A binder for this site has to cover greasy side chains spread over a sheet and a neighbouring helix, while accommodating the acidic and amide groups around them. The target is the UPF0237 protein BTN85_0078, and the binder is a 115-residue nanobody (VHH). All structures here are computed, as is every verdict on whether an edit strengthens, weakens or preserves binding; nothing is measured.

Target sequence: MTKGDIVVITVQGPDHPGIVASVTSILAEHNVNIEDISQTVDRDIFTMLLFADVEGSDTSFKNLKEKLKNEGEKQGVTVQLQYEEIFRQMHRV

Starting nanobody: QLQLVESGGGLVQAGGSMRLSCAASRNTLFSIVGWHRQAPGKQRELVAKILGRRIDYADSVKGRFTISRDNTKNTVYLQMNSLKVEDTAVYYCAALDVPTEDLYWGQGTQVTVSS

The predicted pose of the binder on its target:
């Protein structure tokens, strides 16, 4: 439970059962701890913002990103992965 | 595209309180929404920002300002308490969309704190 690299995962697309389970199963498979989830459905579009700690991850950021992208395609949703560093960029504008 | 409209600024005496609002034209769940301010002759500086439940403040406003989000109204607020003359500035709302990294700015609202 050491503080480490935080990633931000965004999921969006047509809502259906199993989207959350599919994404979180990949995270669990790779020892990635979820810290926070926010989600909503509007006019049948599912939208989710997820923060996760990848310090304990058994795979690379690149591989995790590819796996999440591929699972999103399988589920008919767009899944993107970025480092939390994007949160720091706001103060430079 | 995303439009941001600030409101709630005006004149307030030192020690007073004021709440700014940033109304967005659509859902900003995937956006880092921040309040920035620019005092005359100074560079624009970040005051507070929010993404989901993650919040960060400039040291100069910690304990006095609170950022919050109402997703049902697509609105982000800045509650400003214990206002000081040095808080006088134009306050701007900005949103950085995480997936695309597109940056959007509001037009700003003037806050004037009189002694």
């Amino acid at each position: 439970m050491t503080k480490g690299d935080i990633v931000v995962i965004t999921v969006q697309g047509p809502d259906h059962p199993g989207i959350v389970a599919s994404v979180t199963s990949i995270l669990a498979e790779h020892n990635v701890n979820i810290e926070d989830i926010s989600q909503t459905v509007d006019r049948d579009i599912f939208t989710m913002l997820l923060f996760a700690d990848v310090e304990g991850s058994d795979t690379s950021f690149k591989n995790l990103k590819e796996k999440l992208k591929n699972e999103g395609e399988k589920q008919g949703v767009t899944v993107q992965l970025q480092y939390e560093e994007i949160f720091r960029q706001m103060h430079r504008v | 595209q995303l439009q941001l409209v600030e409101s709630g600024g005006g004149l307030v005496q030192a020690g007073g309180s004021m709440r700014l609002s940033c109304a967005a034209s659509r859902n900003t769940l995937f956006s880092i929404v921040g309040w920035h301010r620019q005092a005359p002759g100074k560079q624009r500086e970040l005051v507070a920002k929010i993404l989901g439940r993650r919040i960060d403040y400039a040291d100069s406003v910690k304990g006095r300002f609170t950022i919050s989000r109402d997703n049902t109204k697509n609105t982000v607020y800045l509650q400003m308490n214990s206002l000081k003359v040095e808080d006088t500035a134009v306050y701007y709302c900005a949103a950085l969309d995480v997936p695309t990294e597109d940056l959007y700015w509001g037009q700003g609202t003037q806050v004037t704190v009189s002694s």

Numbering runs sequentially along each chain and follows no antibody scheme. In the starting model, binder L29 and F30 in CDR1 lie against the sheet around target T47, and binder I32 meets target I86, F87 and M90 on the helix. CDR2 spans sheet and helix, with binder R54 paired to target E35 and E84. CDR3 reaches target T10, Q82 and I86, and the framework covers target M90, H91 and V93. Each round applies its edits to the running best, which at first is the starting nanobody.

In round 1, I32->P + P99->I is likely, relative to the running best, detrimental to predicted binding. Proline at binder position 32 keeps target F87 and M90 but loses I86, while position 99 shifts from target T10 to Q80. Adding one proline and removing another could reshape both loops, and their effects cannot be separated here. Neither edit is kept.

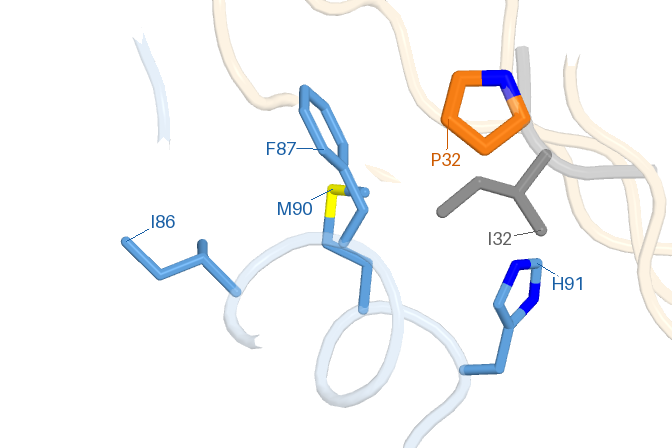
The I32->P edit, with the old side chain in gray, the new one in orange, and target I86, F87, M90 and H91 in blue. In every panel, a dashed line is a polar contact in that particular model; a bond that most other predictions lack is treated as absent in the text.

The computed verdict in round 2, for A94->I in the binder, is steady binding. Alanine and isoleucine at this CDR3 position both rest against target M90. There seems to be room for the larger side chain, but it finds no new partner, and the running best keeps A94.

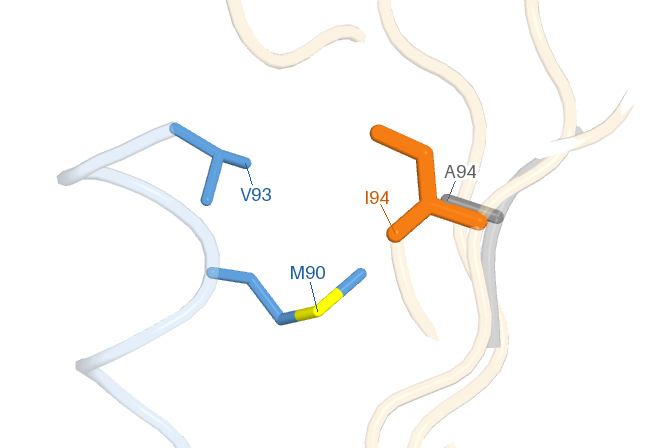
A94->I beside target M90 and V93.

With I32->G + L96->Y in place in round 3, predicted binding falls. Glycine gives up the hold of binder I32 on target I86, F87 and M90, leaving only a graze of M90. In CDR3, tyrosine 96 reaches target F87 and M90 but drops the leucine's contact with I86. The ring apparently cannot replace what the aliphatic pair supplies, and both edits are discarded.

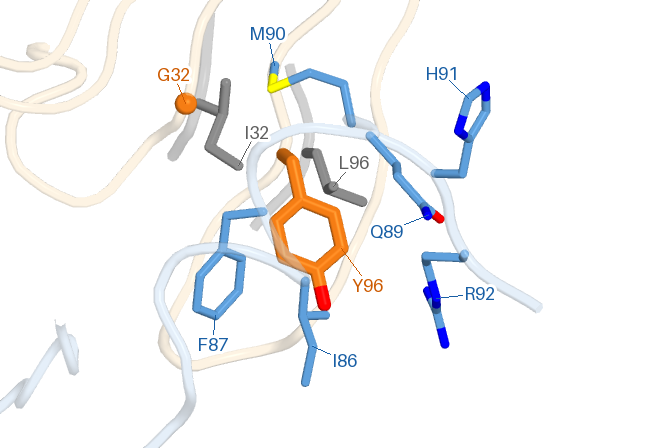
I32->G + L96->Y with target I86, F87, M90 and their neighbours.

Round 4 brings S31->Y + R53->S, which is predicted to benefit binding. In CDR2, binder R53 only skims target D36, I37 and S38, whereas serine forms a hydrogen bond to D36. Binder position 31 has no stable contact before or after, but nearby L29 gains target S38, Q39 and M48. Either the new bond or a better seated CDR1 could account for the gain. Both edits enter the running best.

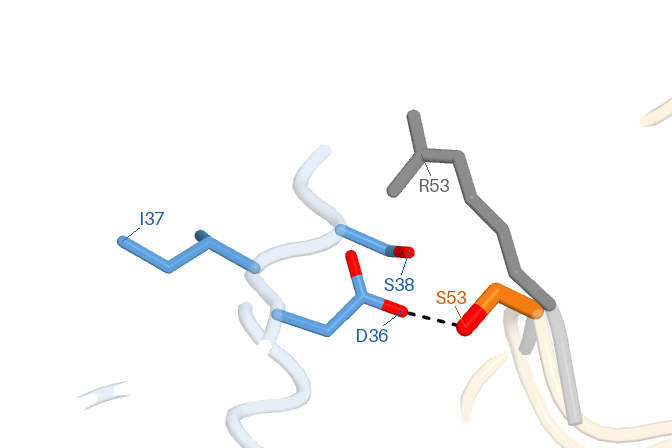
R53->S next to target D36, I37 and S38.

For G52->W in round 5, the modelled verdict is worsened binding. The CDR2 glycine has only a glancing contact with target S38 and L49, and tryptophan covers these along with Q39 and T40. Binder L29, however, loses target S38, Q39 and M48. The indole seems to compete with CDR1 for the same patch, so a residue can gain contacts at the design's expense. G52 stays.

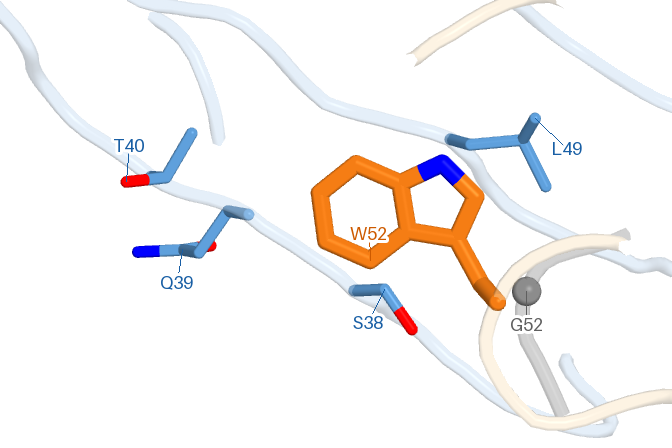
G52->W with target S38, Q39, T40 and L49.

With V98->Q in round 6, computed binding falls sharply. Binder V98 in CDR3 makes a backbone hydrogen bond to target Q82 and leans on I86, while glutamine scarcely meets either. Binder L46 also loses target H91. The compact, branched valine probably helps position the loop, which would explain how a side-chain edit breaks a backbone bond. The edit is dropped.

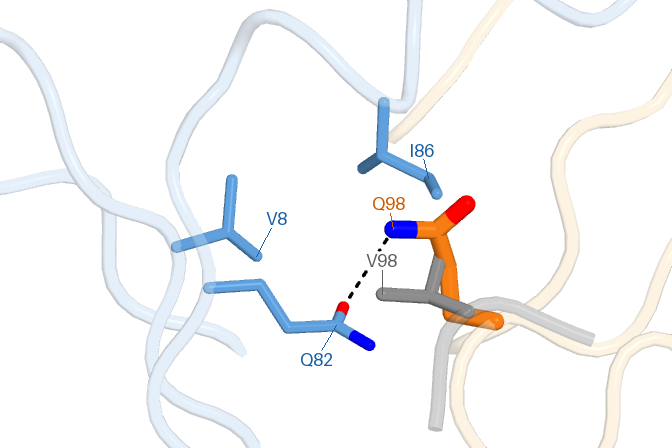
V98->Q near target V8, Q82 and I86.

In round 7, V33->W + R54->Y is expected to be detrimental to binding. Tyrosine 54 retains target F51 but loses F87 and the arginine's salt bridges to target E35 and E84. Binder position 33 only brushes target M90 in either form. Lost charge pairing is a plausible cause, although the bulky tryptophan may also disturb CDR1. The running best is unchanged.

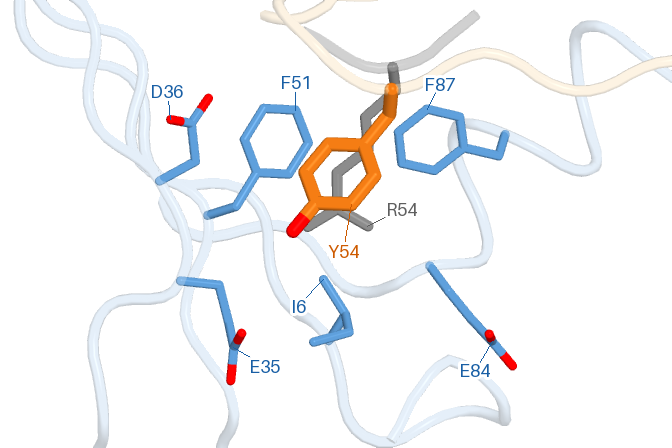
R54->Y among target residues including E35, F51, E84 and F87.

The computed verdict on R54->L + A95->S in round 8 is worsened binding. Leucine 54 touches target F51, E84 and F87 but cannot form salt bridges, and binder position 95 remains at the margin of target M90. This suggests that nonpolar contact alone is too little beside the target's acids, though the serine may share the blame. Neither edit goes forward.

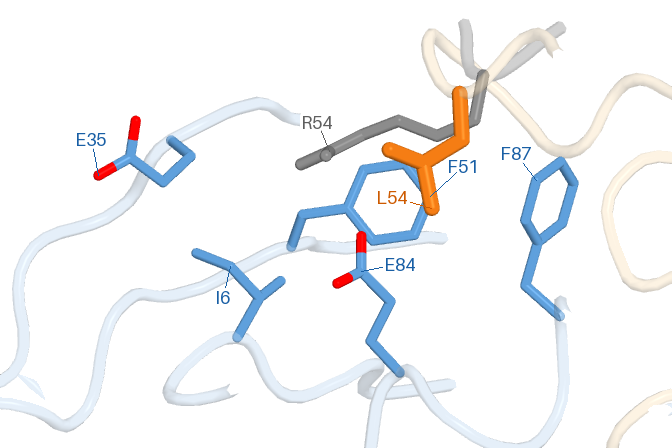
R54->L with target I6, E35, F51, E84 and F87.

With I32->N + V98->H in place in round 9, modelled binding falls. Asparagine 32 keeps only a faint contact with target F87. Histidine 98 lies against target V8, Q82 and I86 but lacks the backbone hydrogen bond, and binder K49 loses its bond to the backbone of target F87. Either edit could be responsible, and both are set aside.

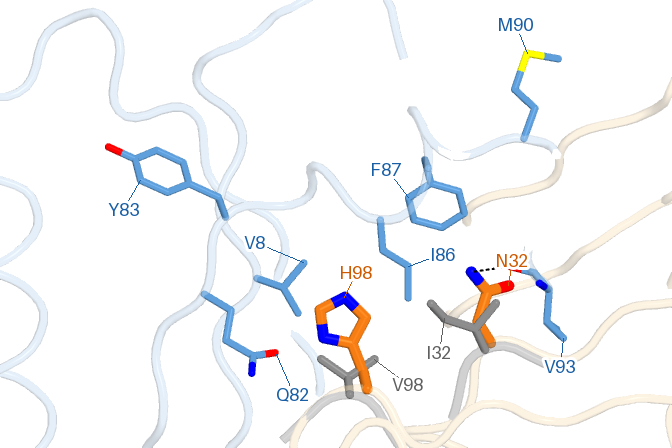
I32->N + V98->H with target residues including V8, Q82, I86, F87 and M90.

Round 10 tests I50->W, which is predicted to be detrimental to binding. This CDR2 position hardly reaches target F87 with either side chain, and the contacts do not explain the loss. The running best retains I50.

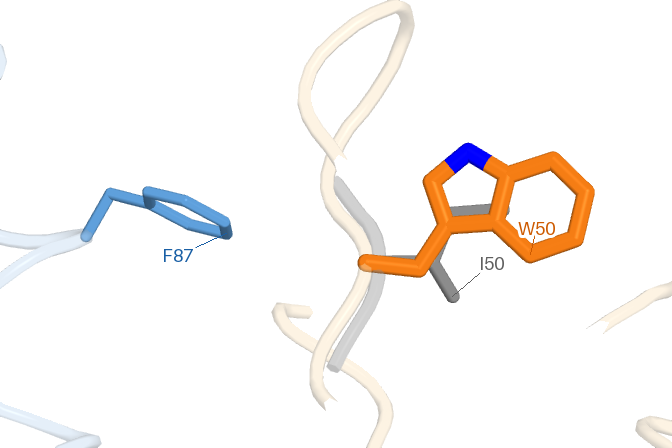
I50->W and target F87.

For I50->R in round 11, the predicted verdict is steady binding. Arginine is just as peripheral to target F87, while binder L51 gains target V8 and binder L29 loses target Q39. Since a long, charged residue is tolerated, the trouble with tryptophan may lie in its rigid bulk. The edit is not adopted.

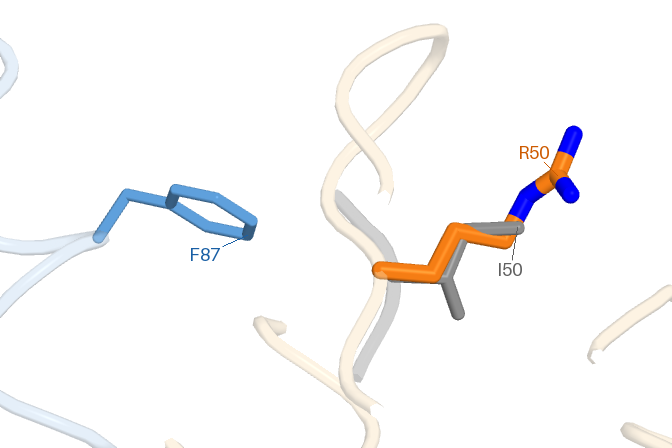
I50->R and target F87.

With K49->Y in round 12, computed binding stays level. The CDR2 tyrosine still touches target F87 but loses the lysine's hydrogen bond to that backbone and its contact with target M90. Binder R54 and D56 also part from target F87. Gains elsewhere may compensate, including hydrogen bonds from binder H36 to the target M90 backbone and from binder E101 to target Q89. The running best keeps K49.

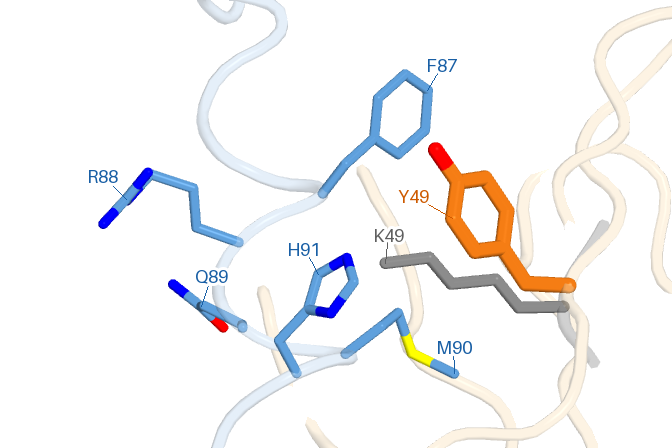
K49->Y along the target stretch from F87 to H91.

In round 13, V98->S + L103->Y is likely detrimental to modelled binding. Serine 98 preserves the backbone hydrogen bond to target Q82 but loses I86, while tyrosine 103 adds target M90 to the leucine's contact with V93. The valine's nonpolar contact may therefore matter in its own right, though the paired edit leaves this uncertain. Both edits are dropped.

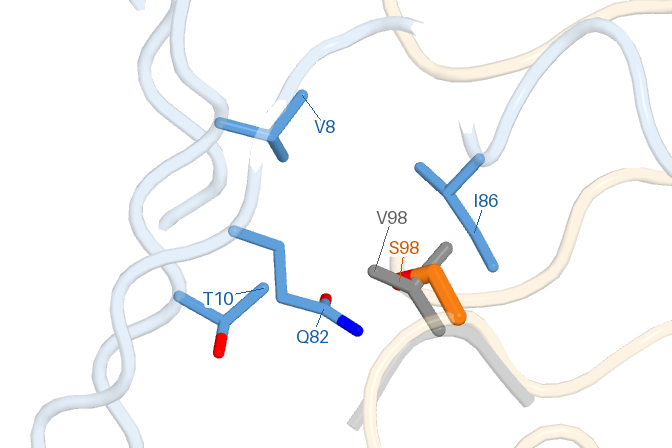
V98->S with target V8, T10, Q82 and I86.

The computed verdict in round 14, for T28->I + F30->Y, is improved binding. Tyrosine 30 keeps target T10, Q12 and T47, trades V11 and M48 for L49, and adds a hydrogen bond to Q12. Binder position 28 has no lasting target contact either way. Elsewhere, binder K49 gains a bond to the backbone of target R88, and binder V98 reaches target T10. Neither edit can be credited alone, and both join the running best.

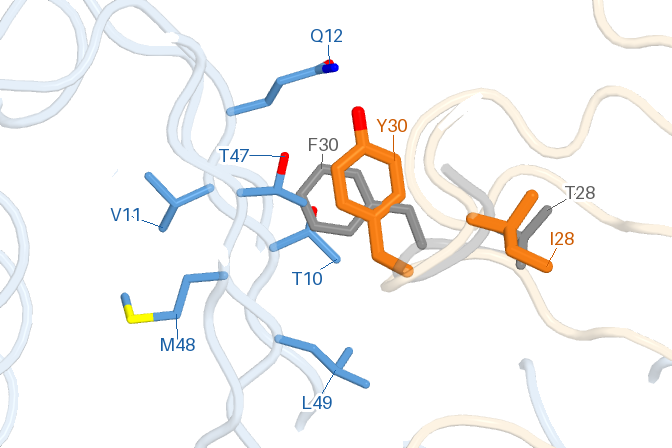
T28->I + F30->Y with target T10 to Q12 and T47 to L49.

With I32->N + R54->W in place in round 15, predicted binding falls. Asparagine 32 forms hydrogen bonds to the backbone of target I86 and F87 and touches F87 and M90, but loses the nonpolar contact with I86. Tryptophan 54 meets target I6, F51 and F87, giving up the salt bridges that arginine makes here with target E35, D36 and E84. The new contacts apparently do not repay these losses, and the running best stands.

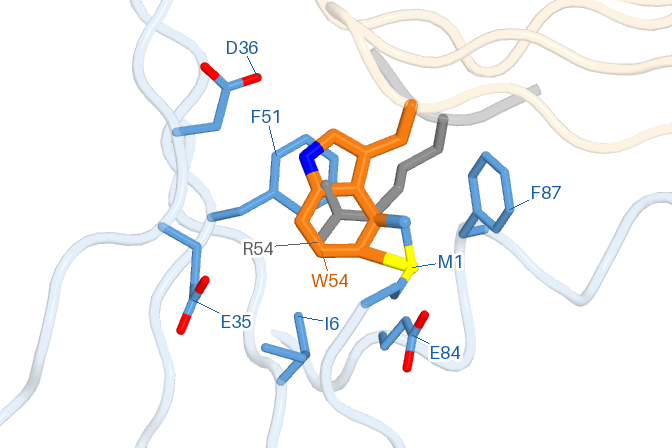
R54->W among target residues including I6, E35, D36, F51, E84 and F87.

In round 16, Y30->I is predicted to be beneficial for binding relative to the running best. Isoleucine holds target T10, T47 and L49 but lets go of Q12, hydrogen bond included, and binder P99 loses target T10. That bond is evidently dispensable. A branched aliphatic side chain may fit this part of the sheet better than a ring, although the contacts alone do not explain the gain. The edit is kept.

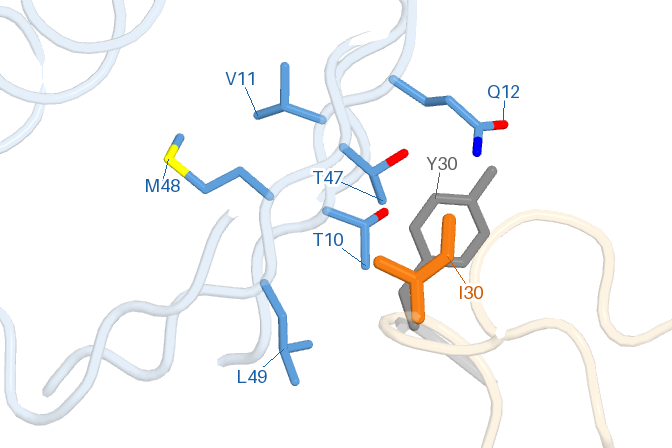
Y30->I with target residues including T10, Q12, T47 and L49.

The best design overall carries T28->I + F30->I + S31->Y + R53->S relative to the starting nanobody. It ranks far above the start in predicted binding, and its interface is modelled with confidence.

Final nanobody: QLQLVESGGGLVQAGGSMRLSCAASRNILIYIVGWHRQAPGKQRELVAKILGSRIDYADSVKGRFTISRDNTKNTVYLQMNSLKVEDTAVYYCAALDVPTEDLYWGQGTQVTVSS

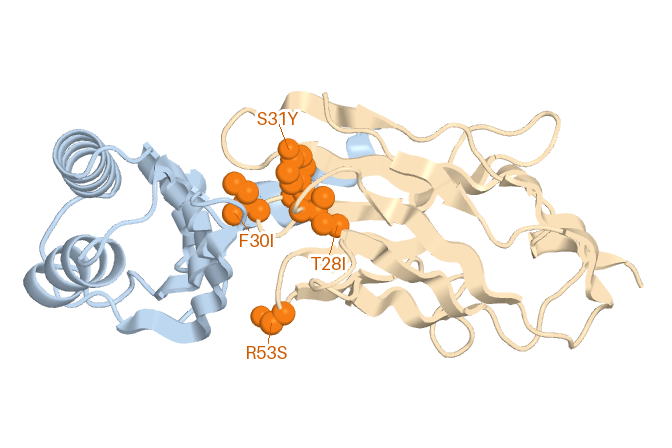
The whole final complex, with the target in pale blue, the binder in pale orange and the side chains that differ from the start as orange spheres.

Against this target, the predictions favor compact aliphatic side chains over both sheet and helix. On the sheet, binder L29 and I30 cover the area around target T47 and L49, and binder L51 links target L49 and F51 to F87. On the helix, binder I32, L96 and V98 gather around target I86, with V98 also bonding through its backbone to target Q82. The case for valine at 98 is the clearest, since a lone edit there causes a large predicted loss. Every variant that replaces I32 also ranks lower, though always with a second edit present.

At the acidic edge, the predictions favor arginine at binder position 54, which pairs with target E35 and E84 while lying against F51 and F87. They also favor the variant with a small hydrogen-bond donor at binder position 53, facing target D36. Binder positions 49 and 94 accept the larger residues tried without benefit. The changes to avoid are tryptophan at binder position 50 or 52, polar residues at 98 and, on the evidence of paired edits, a neutral residue at 54 or glycine, proline or asparagine at 32.